Shaping a nanobody against a VRR-NUC domain protein

Our target is a VRR-NUC domain-containing protein from Cytophagales: MKATLLLENKWNELKRQQRPTIPSHAIPRTKFSDCTANGLGKCLKTFSIVEQFQCERISTEGRVIDSRKTVQDCLGHRKVIGSIKRIPTSGMKGSADYSLTINGRSIKVEIKIGKDRQSQAQKEYQRQVEAAGGIYLIISSFQQFYDWYQQQKGVLA

Our starting binder is a nanobody, numbered sequentially along its chain: QVQLVESGGGSVQAGGSLRLSCAASGSIVVVLGMGWYRQAPGKQRELVAAIFNKGKINYADFVKGRFTISRDNAKNTVYLQMNSLKPEDTAVYYCKAELFLPDDNDDWYSYWGQGTQVTVSS

Predicted starting complex, target first:
């Protein structure tokens, strides 16, 4: 079974479990695609909630920390609620796209779709992560992350 | 609509303790996860600890048993007990929550607190 379909089943079951008084046909079914960087990123974030590990997108540009929640409706459209705070950049040049913590281990994930290649800054960042004992992954599909994750269960103590 | 209210930051001498709390208020179906992040000046924001709705806990490696995250589900509140504080723990600590809200929402929502300063002097 394709990893995106496994994620769909797990996520939609989680939604149903958290709303036990609502009939299952009344809860919209979320679908997942990993054809774009944003879609693959959504797969990672959703999987982190299902598997209960920390996952945070890394930003390399100046940005707003948004206590206003950027929320997605069932069509993927974003709504803003909450309050806003501005802070300096949280990421380094060449940093990965996502930072994960699984069983106390730091994992950095770089998403490469199509013909994207690591820049020299990204290669240096990878070297620094690995020298510090972290794990650096380059993925172009959710299947690649899922397969890695299944193989690493029990090794990530 | 939903608010994260942080408290418990402040100044303390090395070896001391602080207890941070963060309450999520508003119309919430369930809290999927809550946690604490920190950012010192000139450094990347980093996880400190996270706790998820089925009880799984993640700690960053640097915590080394000094901090304990806990949750009061009835109050949608997460706590971070910080013991044996060191000057390198000086940072702004941010609460983060991921939740389901009422109505037909098929995705999670992510909220951040405004941050609370923790200063540890030697």
């Amino acid at each position: 079974m394709k990893a995106t379909l496994l994620l769909e089943n797990k996520w939609n079951e989680l939604k149903r479990q958290q709303r036990p008084t609502i009939p299952s046909h009344a809860i919209p079914r979320t679908k997942f695609s990993d054809c774009t960087a944003n879609g693959l990123g959504k797969c990672l974030k959703t999987f982190s909630i299902v598997e209960q590990f920390q996952c945070e997108r890394i930003s390399t540009e100046g940005r707003v920390i948004d206590s206003r929640k950027t929320v997605q409706d069932c069509l993927g459209h974003r709504k803003v609620i909450g309050s806003i705070k501005r802070i300096p950049t949280s990421g380094m040049k060449g940093s990965a796209d996502y930072s994960l913590t699984i069983n106390g281990r730091s994992i950095k994930v770089e998403i490469k779709i199509g013909k994207d290649r690591q820049s020299q800054a990204q290669k240096e960042y990878q070297r620094q992560v690995e020298a510090a004992g972290g794990i650096y992954l380059i993925i172009s599909s959710f299947q690649q992350f899922y397969d890695w994750y299944q193989q690493q269960k029990g090794v990530l103590a | 609509q939903v608010q994260l209210v942080e408290s418990g930051g402040g100044s303390v001498q090395a070896g001391g303790s602080l207890r941070l709390s963060c309450a999520a208020s508003g119309s919430i179906v369930v809290v999927l996860g809550m946690g604490w992040y920190r950012q010192a000046p000139g450094k990347q924001r980093e996880l400190v600890a996270a706790i998820f709705n089925k009880g799984k806990i993640n700690y960053a490696d640097f915590v080394k048993g000094r901090f304990t995250i806990s949750r009061d589900n009835a109050k949608n509140t997460v706590y971070l007990q910080m013991n044996s504080l060191k000057p390198e723990d000086t940072a702004v600590y941010y609460c983060k929550a991921e939740l389901f809200l009422p109505d037909d929402n098929d995705d999670w929502y992510s909220y951040w607190g405004q941050g609370t300063q923790v200063t540890v002097s030697s």

The site spans a helical face of the target, with W11, Q18, K45 and I49, neighbouring loops carrying R19, P28 and Q52, and a strand bearing Q54 and E56. The binder's CDR1 and CDR3 cover the helices, while CDR2 and the framework meet Q52 and the strand. Every structure and outcome here is computed, not measured. We compare each variant with the best so far, the working design.

We begin with D103→L, and the predicted result is much poorer binding. The binder's CDR3 aspartate only grazes target R19, yet with leucine no reliable complex emerges. Perhaps the charge matters near that arginine, or the loop needs aspartate for its shape.

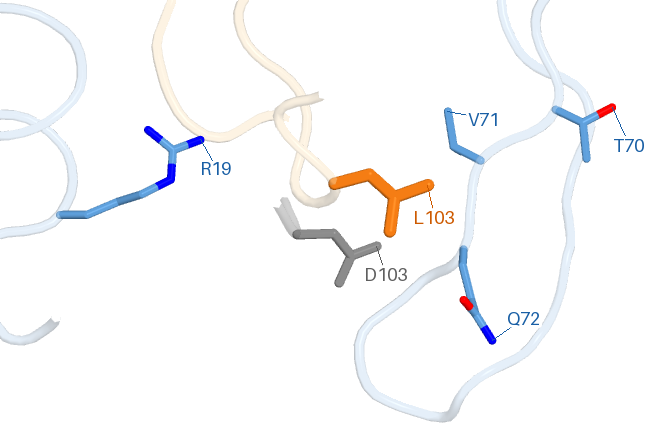
D103→L near target R19, T70, V71 and Q72, with the old side chain gray, the new one orange and target residues blue. Dashes in these pictures mark polar contacts in a single prediction; the text counts only contacts that most of the models share.

With V30→S/E98→D, the binder is predicted to bind better. In CDR1, serine's hydroxyl turns simple packing against target Q18 into a hydrogen bond. In CDR3, the shorter acid gives up a salt bridge to target K45 and rests against I49. The binder also shifts, and its D106 pairs with target R19. We cannot divide the credit, and both mutations enter the working design.

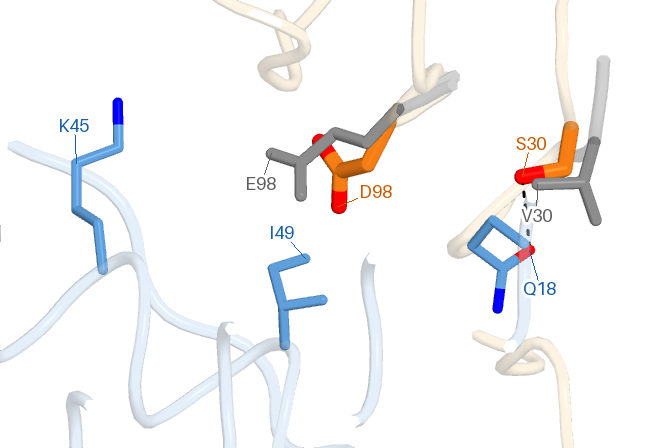
V30→S/E98→D with target Q18, K45 and I49.

G55→A greatly weakens predicted binding. This CDR2 glycine hardly meets the target, but with one added methyl the binder shifts, its K54 leaves target Q52, and its N58 loses a hydrogen bond to the backbone of target Q54. The loop probably needs a backbone shape that glycine adopts most easily.

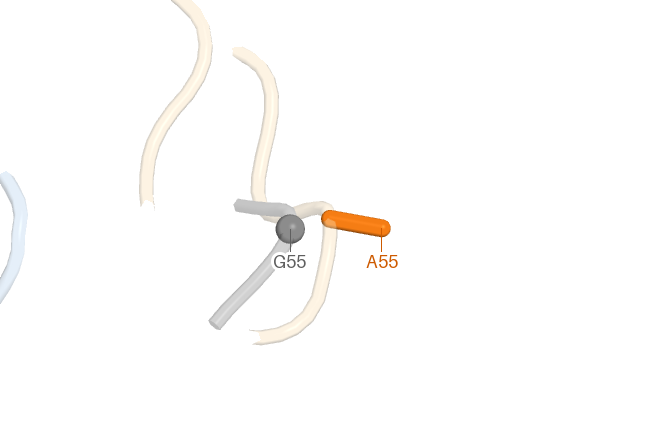
G55→A, with no target residue close enough to draw.

With F52→Y/N105→E, modelled binding comes out weaker. The CDR2 tyrosine keeps the packing on target Q52 and F53 and adds hydrogen bonds to the backbone of F53 and Q54. The CDR3 glutamate reaches target K15 and P28. But binder K54 and N58 lose their hydrogen bonds, so the new ones may merely displace the old.

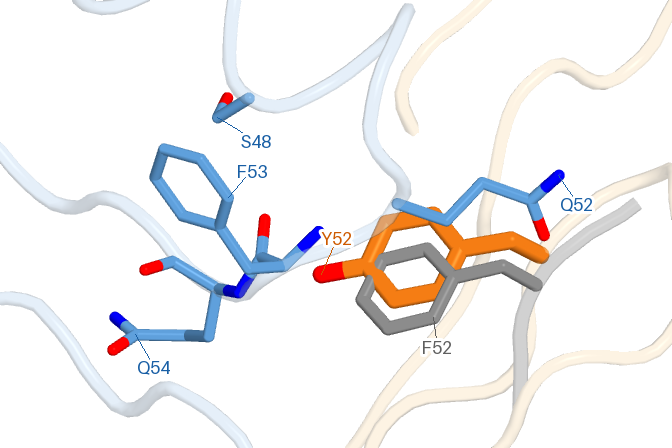
F52→Y beside target S48, Q52, F53 and Q54.

The Y59→T variant is also predicted to be a weaker binder. Both side chains sit at the fringe of CDR2's contact, near target G104. Next door, though, binder N58 switches from the backbone of target Q54 to that of T101, suggesting that the tyrosine helps position its neighbour.

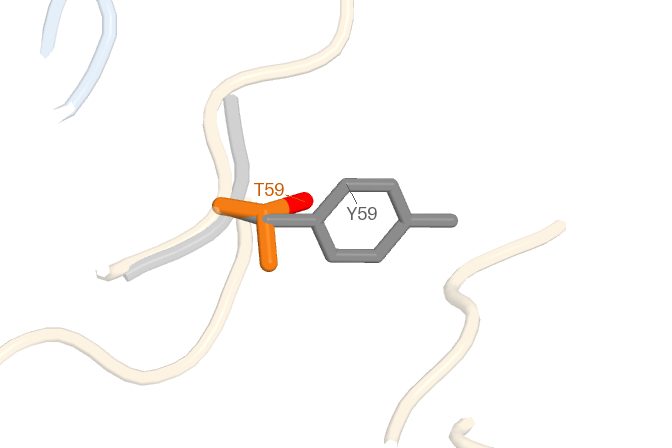
Y59→T, with no target residue in drawing range.

Y59→T/N105→S, we predict, may well bind less tightly than the working design. Binder N58 switches partners again, the CDR3 serine only brushes target R19, and binder D106 loses its salt bridge to that arginine. Serine does not make up for the threonine.

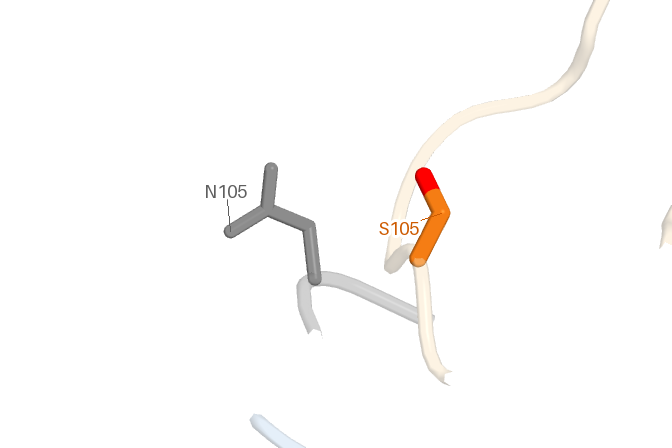
N105→S, with no target residue near enough to show.

For K54→N, the prediction is far poorer binding. The CDR2 lysine lies against target Q52 and makes a backbone hydrogen bond with it; asparagine yields no dependable pose. Lysine's long aliphatic stem may supply packing that a short amide cannot.

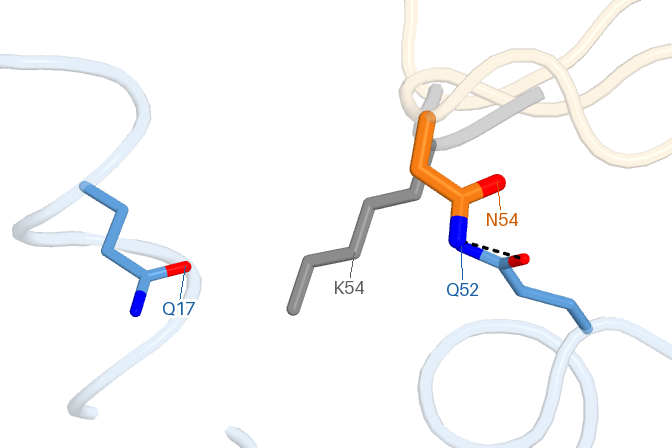
K54→N near target Q17 and Q52.

With G55→Q/K96→V, the binder is expected to bind much worse. Valine cannot make the salt bridge from CDR3's K96 to target E56, and the complex is too uncertain to read. Replacing the CDR2 glycine is already costly alone, so we cannot tell how much the lysine matters.

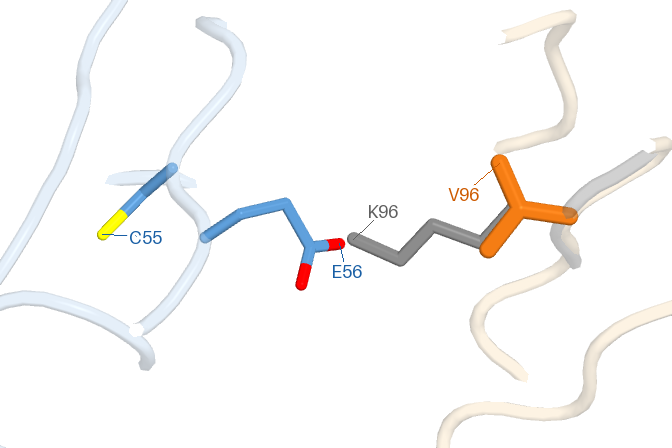
K96→V laid onto the earlier design's pose, with target C55 and E56.

L32→W/D104→I sharply weakens computed binding. The CDR1 leucine nestles among target W11, Q18 and I49, where tryptophan may be too large. The CDR3 aspartate only skims target P28, but may shape its loop. With no convincing pose, either could be responsible.

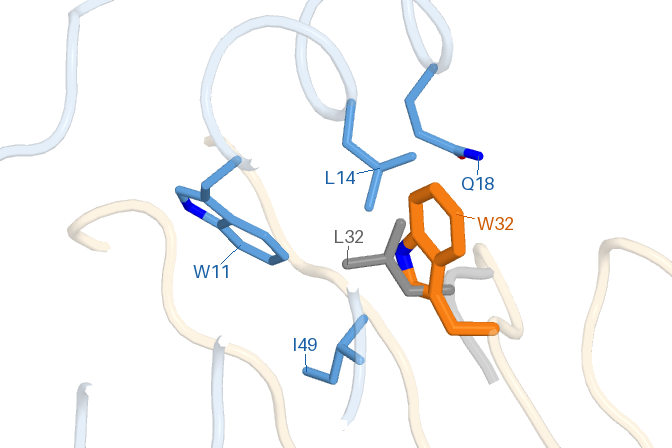
L32→W among target W11, L14, Q18 and I49.

With N105→L, predicted binding comes out stronger. Asparagine at this CDR3 position scarcely reaches target K15, whereas leucine packs against R19 and P28. An arginine's stem and a proline ring offer nonpolar surface, which probably suits leucine. Binder L101 and D104 also gain backbone hydrogen bonds with target R19, although binder D106 loses its salt bridge there. We carry the leucine forward.

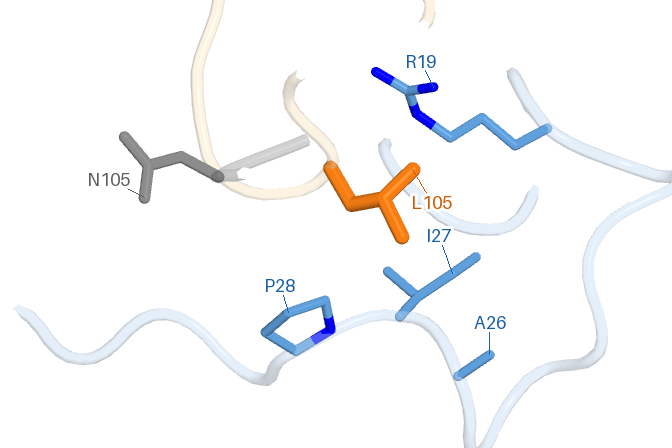
N105→L with target R19, A26, I27 and P28, the old binder laid onto the new pose.

The F52→N variant is modelled as a far weaker binder. The CDR2 phenylalanine rests on target Q52 and F53, and with asparagine no trustworthy pose remains. A small polar group is probably a poor substitute for that nonpolar cover.

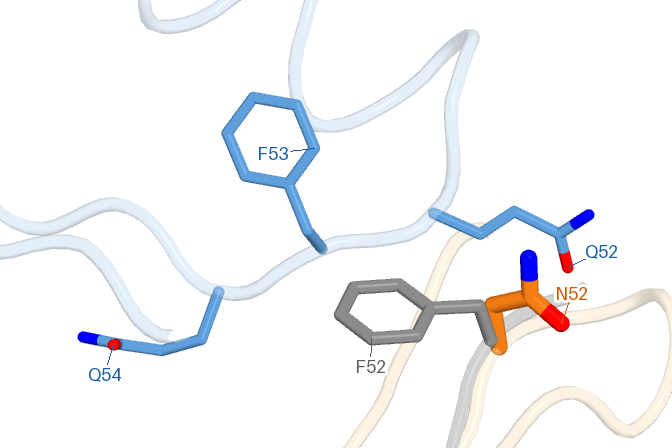
F52→N laid onto the earlier design's pose, with target Q52, F53 and Q54.

N53→Y/W108→F may well bind more tightly, by prediction. In CDR2, tyrosine fills out a marginal contact, packing on target L14 and Q52. In CDR3, the smaller ring keeps target W11, K45 and I49 while letting go of K42 and T46. Binder F100 now reaches target L14 too. Better packing is a reasonable explanation, though neither mutation is tested alone. Both join the working design.

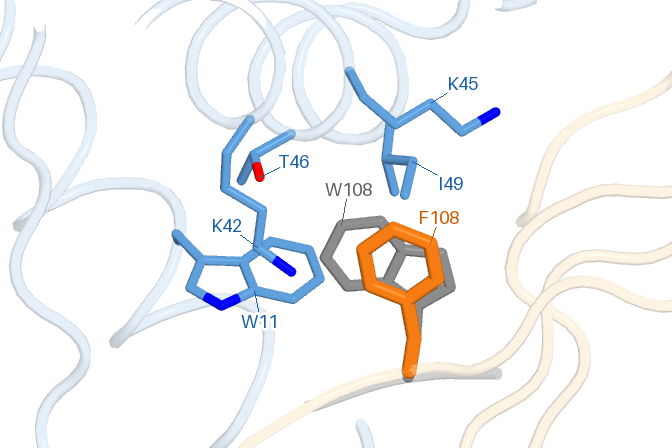
W108→F against target W11, K42, K45, T46 and I49.

For L32→I/D106→Y, predicted binding is essentially unaffected. The CDR1 isoleucine adds target W11 and Q18 to the existing contact with I49. The CDR3 tyrosine surrenders a salt bridge with target K15 but lies along P28, R29 and T30. Gains and losses may cancel, and we keep the working design.

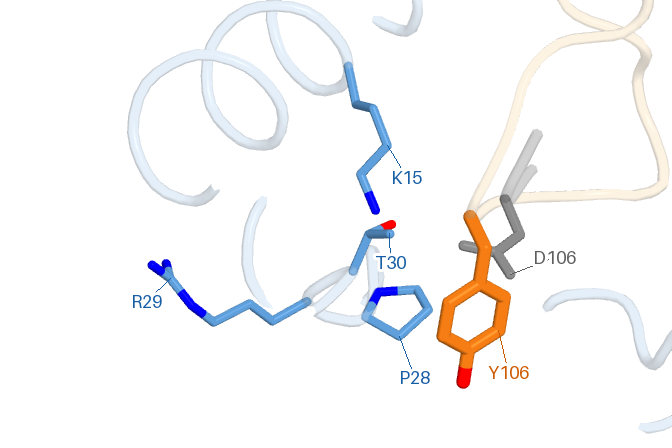
D106→Y with target K15, P28, R29 and T30.

With F52→L/Y109→V, expected binding is again about the same. The CDR2 leucine keeps target Q52 but loses F53, and the CDR3 valine largely withdraws from target S67. Binder N58 loses its bond to target Q54, while binder Y53 gains packing on target I49. Nonpolar character may matter more at binder position 52 than the ring itself. Neither mutation is kept.

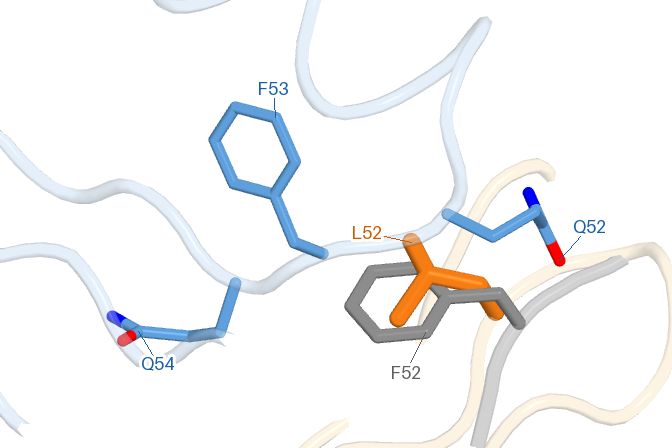
F52→L beside target Q52, F53 and Q54.

G55→Y/F100→W severely weakens modelled binding. The CDR3 phenylalanine fits against target W11, L14, K15 and Q18, and tryptophan might crowd that helix. But no credible pose forms, and losing the CDR2 glycine could explain the result by itself.

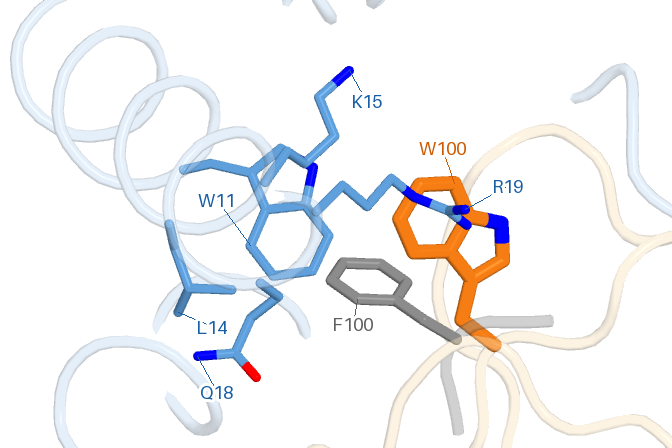
F100→W laid onto the earlier design's pose, with target W11, L14, K15, Q18 and R19.

With F100→L/L105→I, computed binding comes out about equal to the working design's. Within CDR3, the new leucine retains only target Q18, while the isoleucine packs on target R19 and P28. Binder L32 picks up target W11, perhaps compensating for the missing ring. The working design stays.

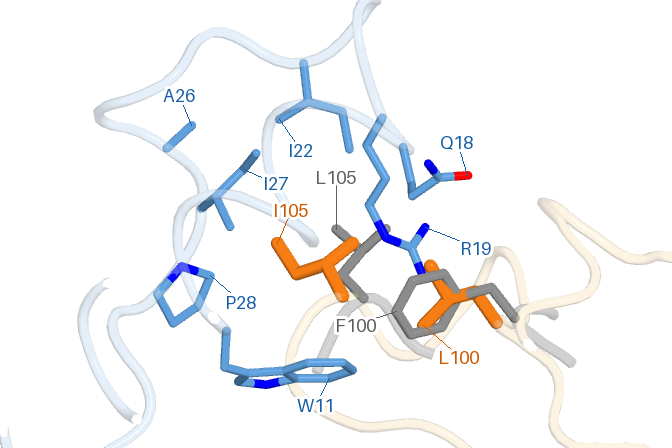
F100→L/L105→I with target W11, Q18, R19, I22, A26, I27 and P28.

The D98→G variant is predicted to be a much weaker binder. By now this CDR3 aspartate forms a salt bridge with target K45, and glycine leaves no reliable complex. Losing the charge and loosening the loop could both contribute.

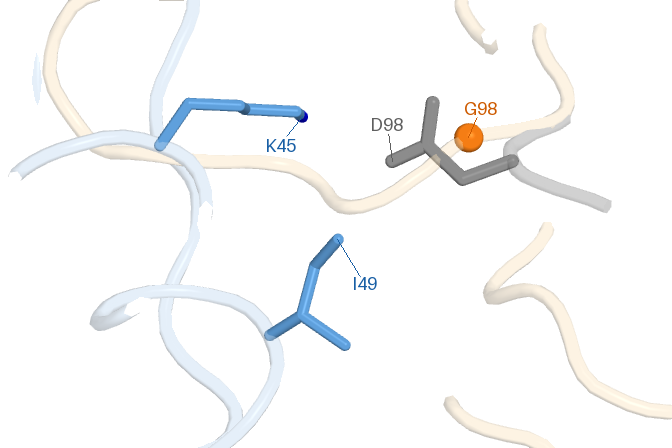
D98→G laid onto the earlier design's pose, with target K45 and I49.

The best design overall therefore carries V30→S/N53→Y/E98→D/N105→L/W108→F. Its interface is confidently modelled, and it is predicted to bind far better than the start.

Here is its sequence: QVQLVESGGGSVQAGGSLRLSCAASGSIVSVLGMGWYRQAPGKQRELVAAIFYKGKINYADFVKGRFTISRDNAKNTVYLQMNSLKPEDTAVYYCKADLFLPDDLDDFYSYWGQGTQVTVSS

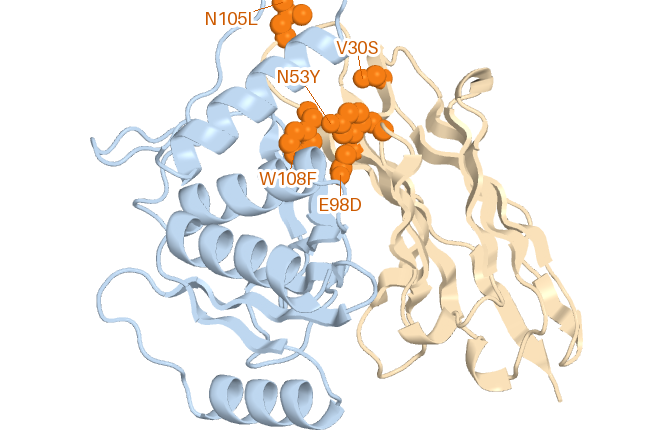
The final complex, with the target pale blue, the binder pale orange and the changed side chains as orange spheres.

So what does this target want? Over its helices, the predictions favor nonpolar side chains at binder positions 32, 100 and 108, an aromatic at 53 against target L14, and leucine, or perhaps isoleucine, at 105 against target R19 and P28. Around that packing, the favored design places serine at 30 for target Q18, and aspartates at 98 and 107 for target K45 and K42. Several of these choices are tested only in pairs, and 107 is never varied.

Around target Q52 and the strand, the predictions favor phenylalanine, or perhaps leucine, at binder position 52, lysine at 54, glycine at 55 and tyrosine at 59. Binder K96 supplies a salt bridge to target E56 alongside the framework's packing.

They argue against a small polar residue at binder position 52 and against stripping the acids from 98 or 103, and they suggest caution with tryptophan at 32 or 100. They also favor keeping residues such as binder G55 and D103, which hardly meet the target but may hold their own loops in shape.